# Mutational analysis of a minibinder against a transcription elongation factor

The target was a transcription elongation factor family protein from Alteromonadales.

Target sequence: MGENMNTRPNIVISCVDMAVIEHHLDETRLPREFLDELEVELARAKIVEPNVMPANVACLNRQVTFKVLETGKVFTKTLTAPDQVDKYDDSLSVFAPLGAALIGLSVGQSIQWKTNRGLQSVEIVHVAS

Starting binder sequence: NEEEEEEEVIKIIAYLAYLLGDNYIYDIYLDIFYSLKDKGVSPKFIIKLLYKFARDYWRIFND

Computed backbone of the complex, before any changes:
């Protein structure tokens, strides 16, 4: 997930999703620099029980519709753990930079991150729960 | 053999990372490949998924 240089919104993650993510952090072959950045992001999360997880928050196994603010293009992806990317036709791994940027965001929140084409900004426009 | 098949997958992943111009793509797709292989998904199917993910990445972050 490259370095996120801008304002980082508060995120909400269920304790079940956090446990899944943490398990994969222990098993992943990703570069340490990427993992450290992701762990910093996750450390800011408000951890909640699944039964009080808001319906409008991007989390594992929910379809998330987001807008790339620079282009206005809209996409829908289902966030997954890396070993479950074969589960949905529109899977996006939470360990891919875009997936890591989206996890825990609520409808109406946006985040900016660096890509090979410069800074990109996405806004959550819908979550199907 | 498994060694030759794995080498071919690594070459494909390197090629996709080269096309997309993002060094993290190589590591991300390699991690996906082994995560799915470890649970028994066929390499042919995994490669198909990786091509799809590369196309999606390009569409999201290009023109």
């Amino acid at each position: 997930m490259g370095e996120n240089m801008n304002t980082r919104p508060n995120i909400v993650i269920s304790c079940v999703d956090m446990a899944v993510i943490e398990h994969h952090l222990d098993e992943t072959r990703l570069p340490r620099e990427f993992l450290d950045e992701l762990e910093v992001e996750l450390a800011r999360a408000k951890i909640v029980e699944p039964n009080v997880m808001p319906a409008n928050v991007a989390c594992l196994n929910r379809q998330v519709t987001f807008k790339v603010l620079e282009t206005g293009k809209v996409f829908t992806k289902t966030l997954t753990a890396p070993d479950q990317v074969d589960k949905y036709d529109d899977s996006l791994s939470v360990f891919a930079p875009l997936g890591a940027a989206l996890i825990g965001l609520s409808v109406g929140q946006s985040i900016q991150w660096k890509t090979n084409r410069g800074l990109q900004s996405v806004e959550i426009v819908h979550v199907a729960s | 053999n498994e060694e030759e098949e794995e080498e071919e997958v690594i070459k494909i992943i390197a090629y996709l990372a080269y096309l997309l111009g993002d060094n993290y793509i190589y590591d991300i797709y390699l991690d996906i490949f082994y995560s799915l292989k470890d649970k028994g998904v066929s390499p042919k199917f995994i490669i198909k998924l990786l091509y799809k993910f590369a196309r999606d990445y390009w569409r999201i972050f290009n023109d």

All structures and binding effects were model predictions, and experiments might show otherwise.

## Helices 2 and 3 and the C-terminus

The first candidate changed I to M at binder position 32, in helix 2, where isoleucine grazed target P82, V85 and S93. Against the parent, it was predicted to lose on binding and was discarded. Methionine rested against target V85, so closer contact alone was apparently insufficient.

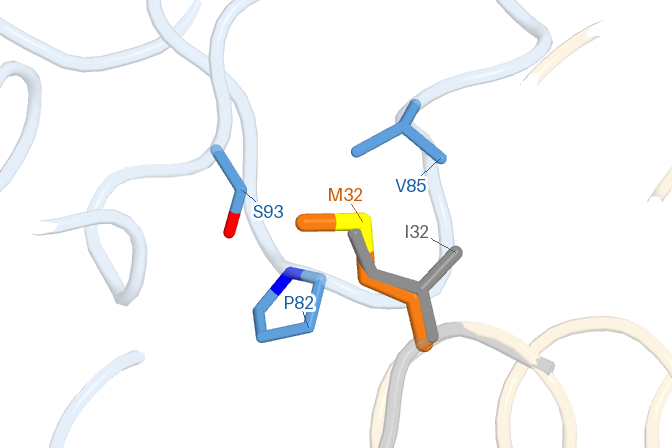
I to M at position 32, with the old side chain gray, the new one orange and target P82, V85 and S93 blue. The close-ups each come from a single predicted structure, whose polar contacts are dashed; only those that persist from model to model count as bonds in the text.

Y to H at position 24 replaced a helix 2 ring that lay against target P31 and F34. The variant's computed affinity came out far behind the parent's. No reliable pose emerged, but histidine may have been too polar for this hydrophobic patch.

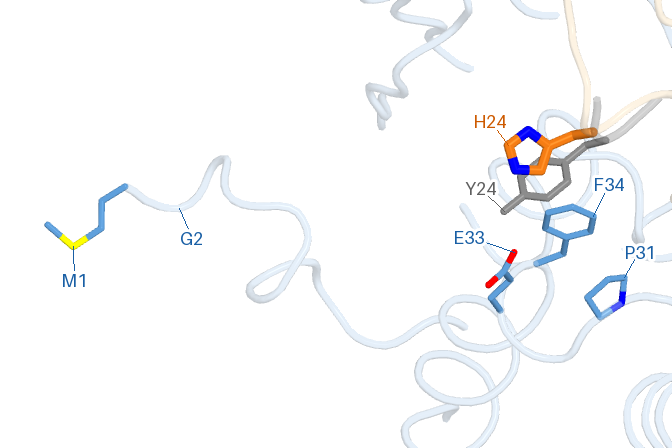
Y to H at position 24, with target P31, E33 and F34.

In helix 3, I to P at position 60 altered a residue nestled against target F75 and L98. Per the model, this probably impaired recognition severely. The complex could not be placed with confidence; proline, lacking a backbone amide hydrogen, plausibly disturbed both helix and packing.

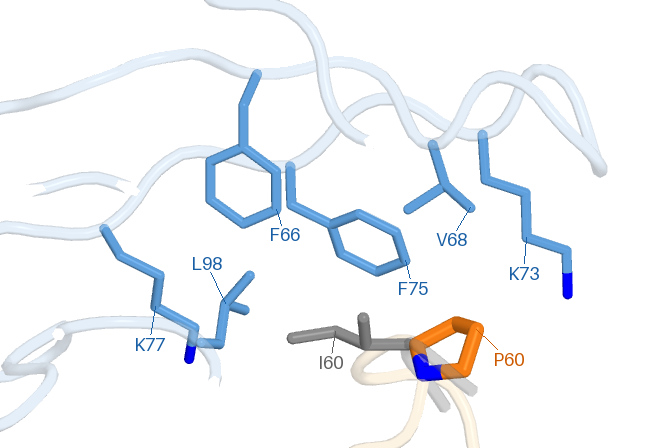
I to P at position 60, with target F66, F75 and L98.

D to R at position 31 replaced an aspartate that touched target L30 and hydrogen-bonded to T28 and the R29 backbone. The expected effect on affinity was strongly detrimental. The binding geometry was uncertain, although a long cation seemed ill suited to replace a short hydrogen-bond acceptor.

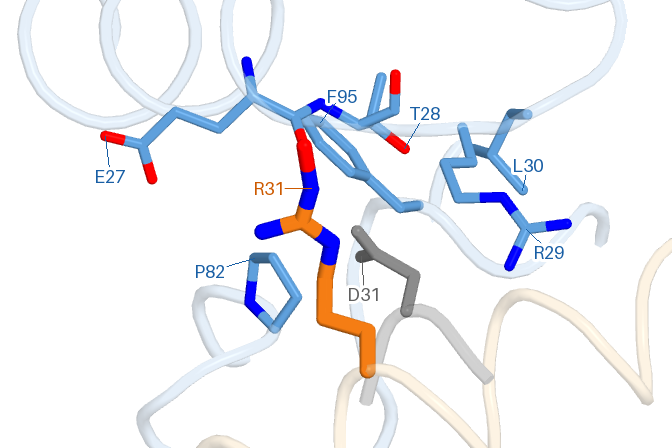
D to R at position 31, with target T28, R29 and L30.

K to A at position 52 shortened a helix 3 side chain hydrogen-bonded to the backbone of target D89. In the prediction, it lost heavily to the parent on binding. Alanine made no persistent contact, suggesting that lysine's reach and donor group mattered.

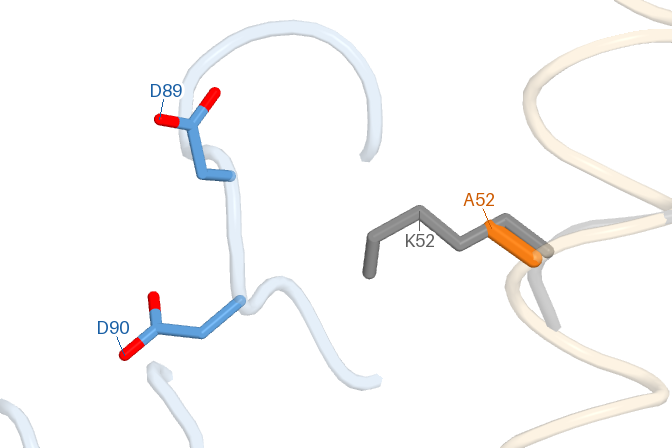
K to A at position 52, with target D89 and D90.

D to E at position 63 lengthened the terminal residue, which brushed target K73. Modelled affinity came out about even, and the parent was retained. Glutamate likewise skimmed K73, presumably offering the same charge attraction, while binder D31 and Y34 lost contacts with target R29.

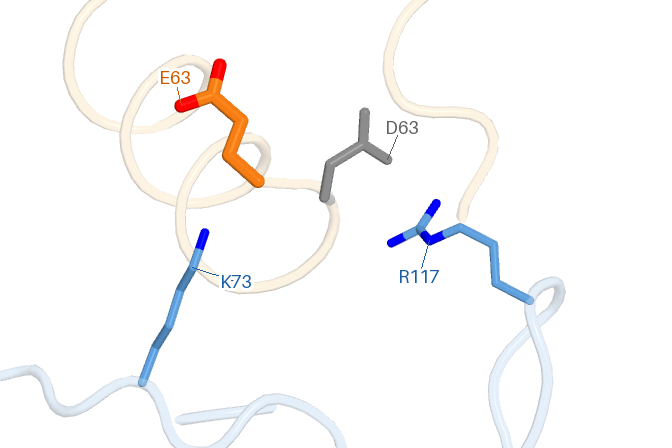
D to E at position 63, with target K73 and R117.

Y to H at position 57 altered a helix 3 residue without stable target contact. According to the model, recognition was probably much impaired. No dependable pose was obtained, and the parent's contacts did not explain why; tyrosine may have supported the binder's own fold.

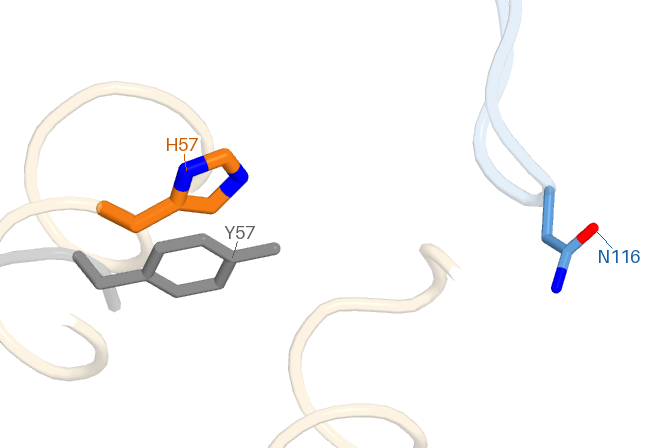
Y to H at position 57, with target N116.

Y to W at position 34 enlarged a helix 2 ring lying against target R29. Essentially no effect on affinity was expected, and tyrosine stayed. Tryptophan met the same arginine, suggesting that either ring sufficed, and the binder L20 backbone gained a hydrogen bond to target R117.

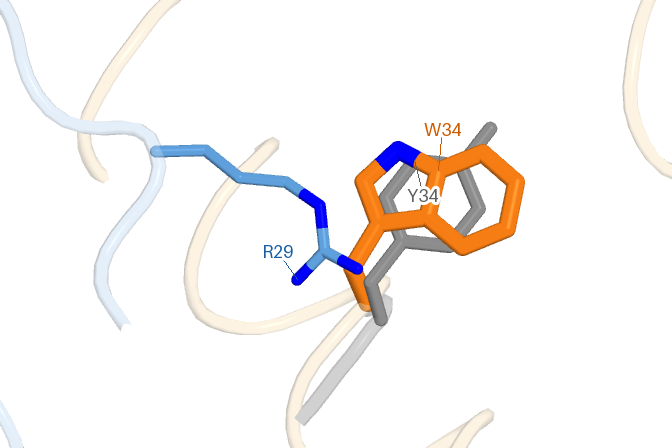
Y to W at position 34, with target R29.

F to I at position 61 changed a helix 3 residue that contacted target L98, W113, T115 and Q120 and hydrogen-bonded through its backbone to R117. It was predicted to lose to the parent by a wide margin. No trustworthy pose resulted; the smaller, branched side chain perhaps could not span this surface.

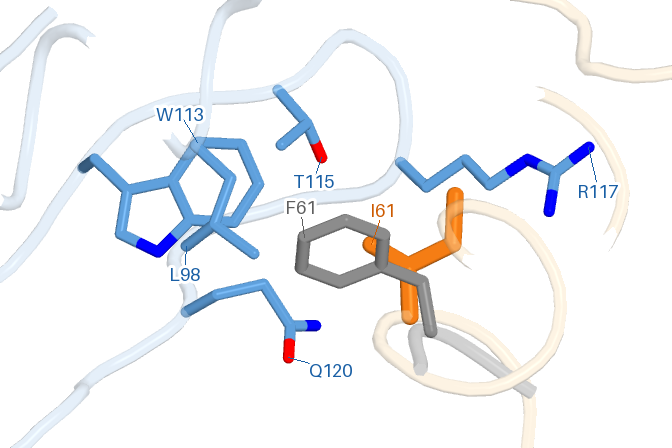
F to I at position 61, with target L98, W113 and Q120.

F to N at position 53 put a small polar residue in helix 3 where phenylalanine had touched target V85. Its predicted affinity came out ahead, and this candidate became the parent. Asparagine only grazed target S91, but binder L20 and D31 gained hydrogen bonds to target R117 and H24, respectively. Binder I32 replaced L36 against target V85, while binder D31 and Y34 released target R29. Removing the bulky ring may have let the binder settle differently.

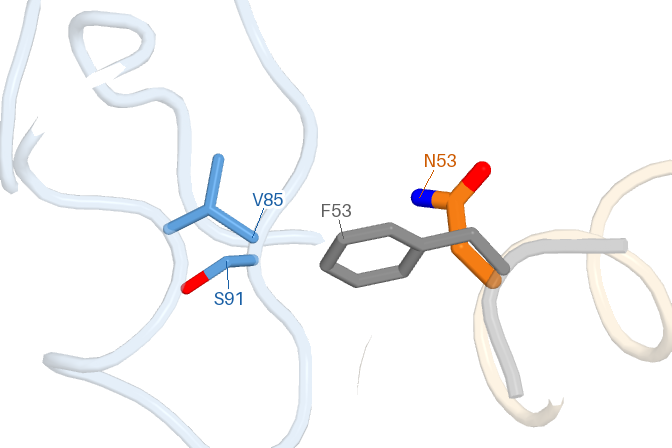
F to N at position 53, with target V85 and S91.

## The target-facing side of helix 2

In the N53 parent, D to N at position 31 neutralized a residue that hydrogen-bonded to target H24 and T28 and lay against H24 and L30. Per the model, this probably impaired recognition. Asparagine kept T28 and L30 but lost H24. Together with the arginine result, this suggested a preference for a carboxylate.

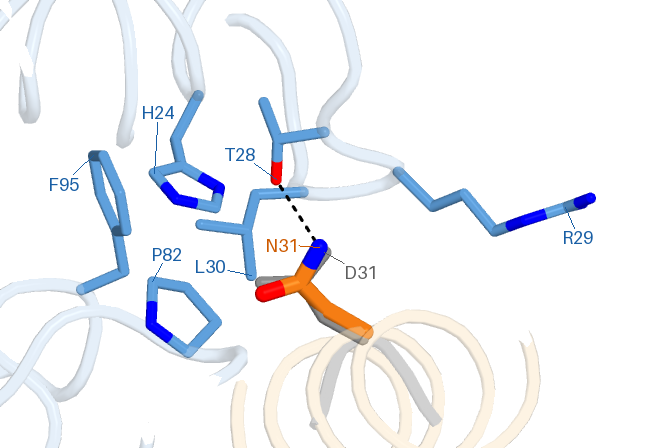
D to N at position 31, with target H24, T28 and L30.

S to V at position 35 replaced a serine seated against target P82 and D83. The computed effect on affinity was highly detrimental. Valine kept both neighbors, but binder D31 lost its bond to target H24. Binder D31 and Y34 regained target R29, and binder N53 bonded to the target S91 backbone. The branched side chain may have displaced the helix.

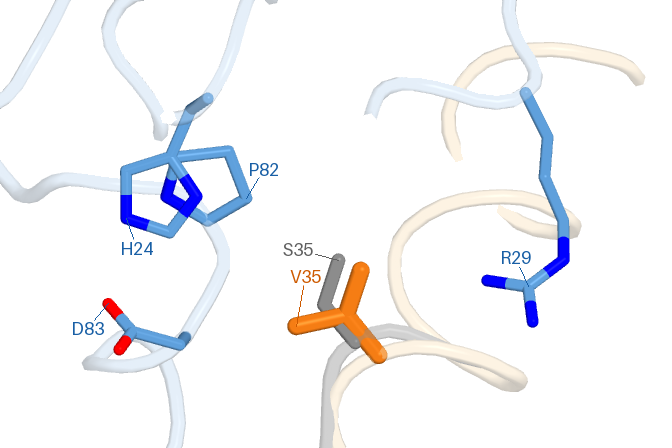
S to V at position 35, with target H24, P82 and D83.

Y to M at position 24 replaced the tyrosine on target P31 and F34, which in this parent also hydrogen-bonded to target E33. The candidate was predicted to win on binding and became the parent, carrying both M24 and N53. Methionine preserved the packing without the hydrogen bond. Given the histidine result, nonpolar fit appeared more important than an aromatic ring or a polar group.

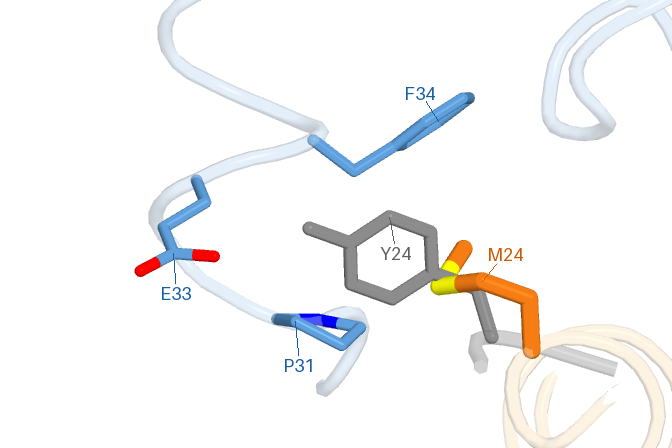
Y to M at position 24, with target P31, E33 and F34.

S to G at position 35 removed the side chain that met target P82 and D83. Modelled affinity came out far behind the parent's. Glycine scarcely reached D83, binder D27 and I28 moved onto target L30, and binder D31 gave up target H24 and L30 while pressing against T28. Glycine may have loosened the helix where valine had crowded it.

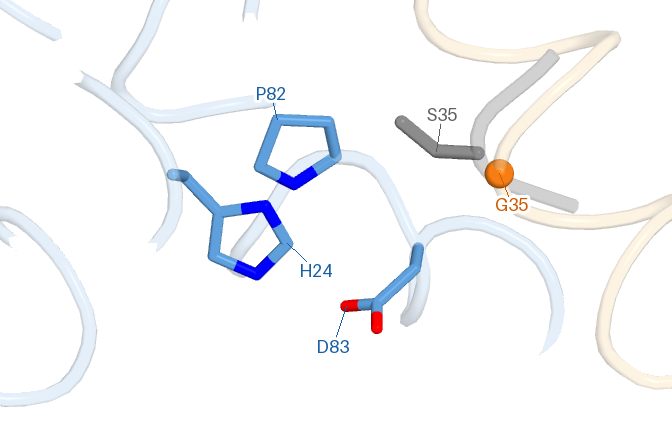
S to G at position 35, with target H24, P82 and D83.

## Charged positions around the interface

D to N at position 63 neutralized the terminal side chain, at a residue whose backbone now hydrogen-bonded to target K73. The model indicated that recognition was probably greatly impaired. Asparagine lay against target T71 instead, and binder L20 and D31 lost their bonds to target R117 and H24. The negative charge may have helped orient the whole binder.

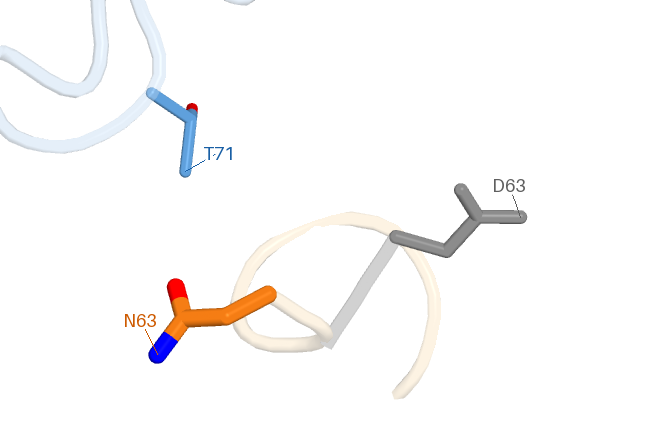
D to N at position 63, with target T71 and the old binder overlaid on the new pose.

D to Y at position 27 introduced a ring in helix 2 where aspartate touched target P31. No appreciable effect on affinity was expected, and the parent stood. Tyrosine also contacted P31, suggesting that this site tolerated quite different chemistry.

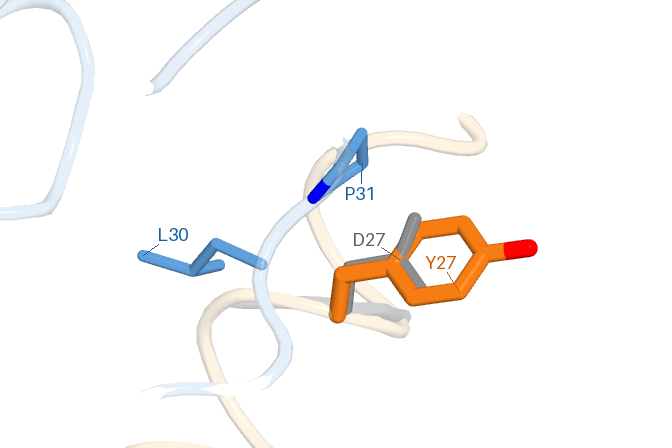
D to Y at position 27, with target L30 and P31.

K to R at position 39 exchanged a helix 2 cation that formed a salt bridge with target D86 and a hydrogen bond to the D83 backbone. In the prediction, it roughly tied with the parent on binding and was not adopted. Arginine kept both interactions and added packing against D83, so either cation apparently served.

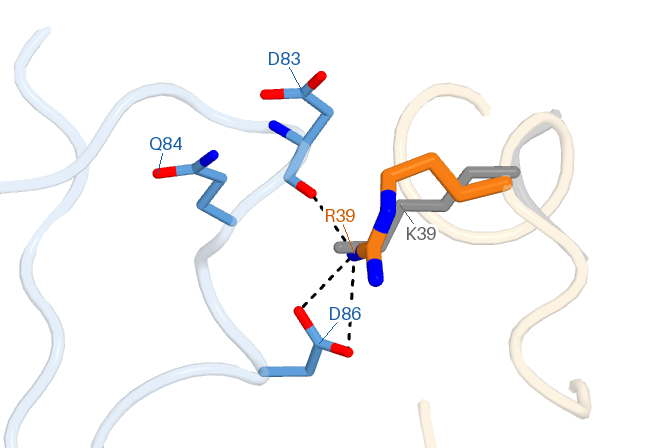
K to R at position 39, with target D83 and D86.

D to E at position 63 was tried in the current parent, where the aspartate backbone bonded to target K73. Computed affinity came out about even, and aspartate remained. Glutamate preserved the bond, consistent with charge mattering more than length.

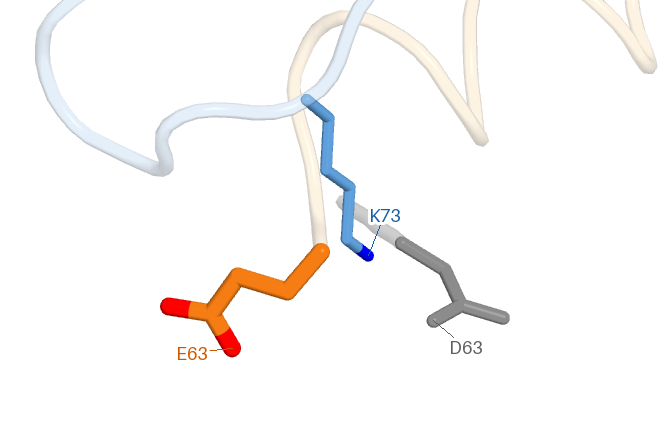
D to E at position 63, with target K73.

## The interface as a whole

The best design combined F to N at position 53 with Y to M at position 24. It was predicted to bind far better than the starting binder, with a confidently modelled interface.

Final binder sequence: NEEEEEEEVIKIIAYLAYLLGDNMIYDIYLDIFYSLKDKGVSPKFIIKLLYKNARDYWRIFND

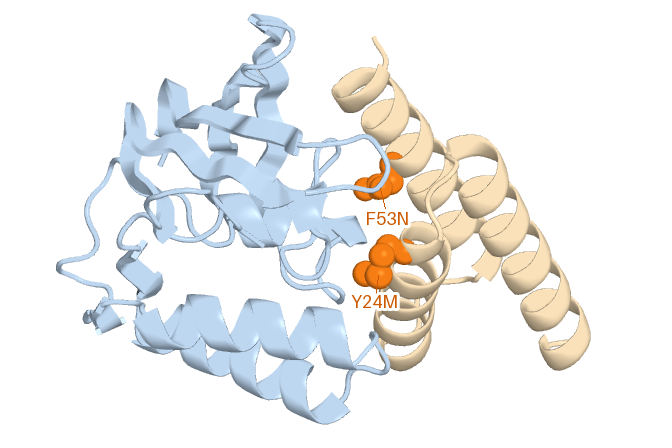
The final complex, with the target pale blue, the binder pale orange and the mutated side chains as orange spheres.

The predictions favored nonpolar binder side chains on two target patches: M24 against P31 and F34, and I60 and F61 against the surface formed by F66, F75, L98 and W113. They also favored an aspartate at binder position 31 for target H24 and T28, a lysine at 52 reaching target D89, and an acidic residue at 63 near target K73. Either lysine or arginine suited position 39, opposite target D86. Serine was preferred at 35 and asparagine over phenylalanine at 53, whereas positions 27 and 34 tolerated the mutations tried.

The predictions disfavored removing the negative charge at binder positions 31 or 63, placing valine or glycine at 35, and shortening the side chains at 52 or 61. They likewise argued against methionine at 32, proline at 60, and histidine at 24 or 57, even though Y57 made no lasting contact with the target.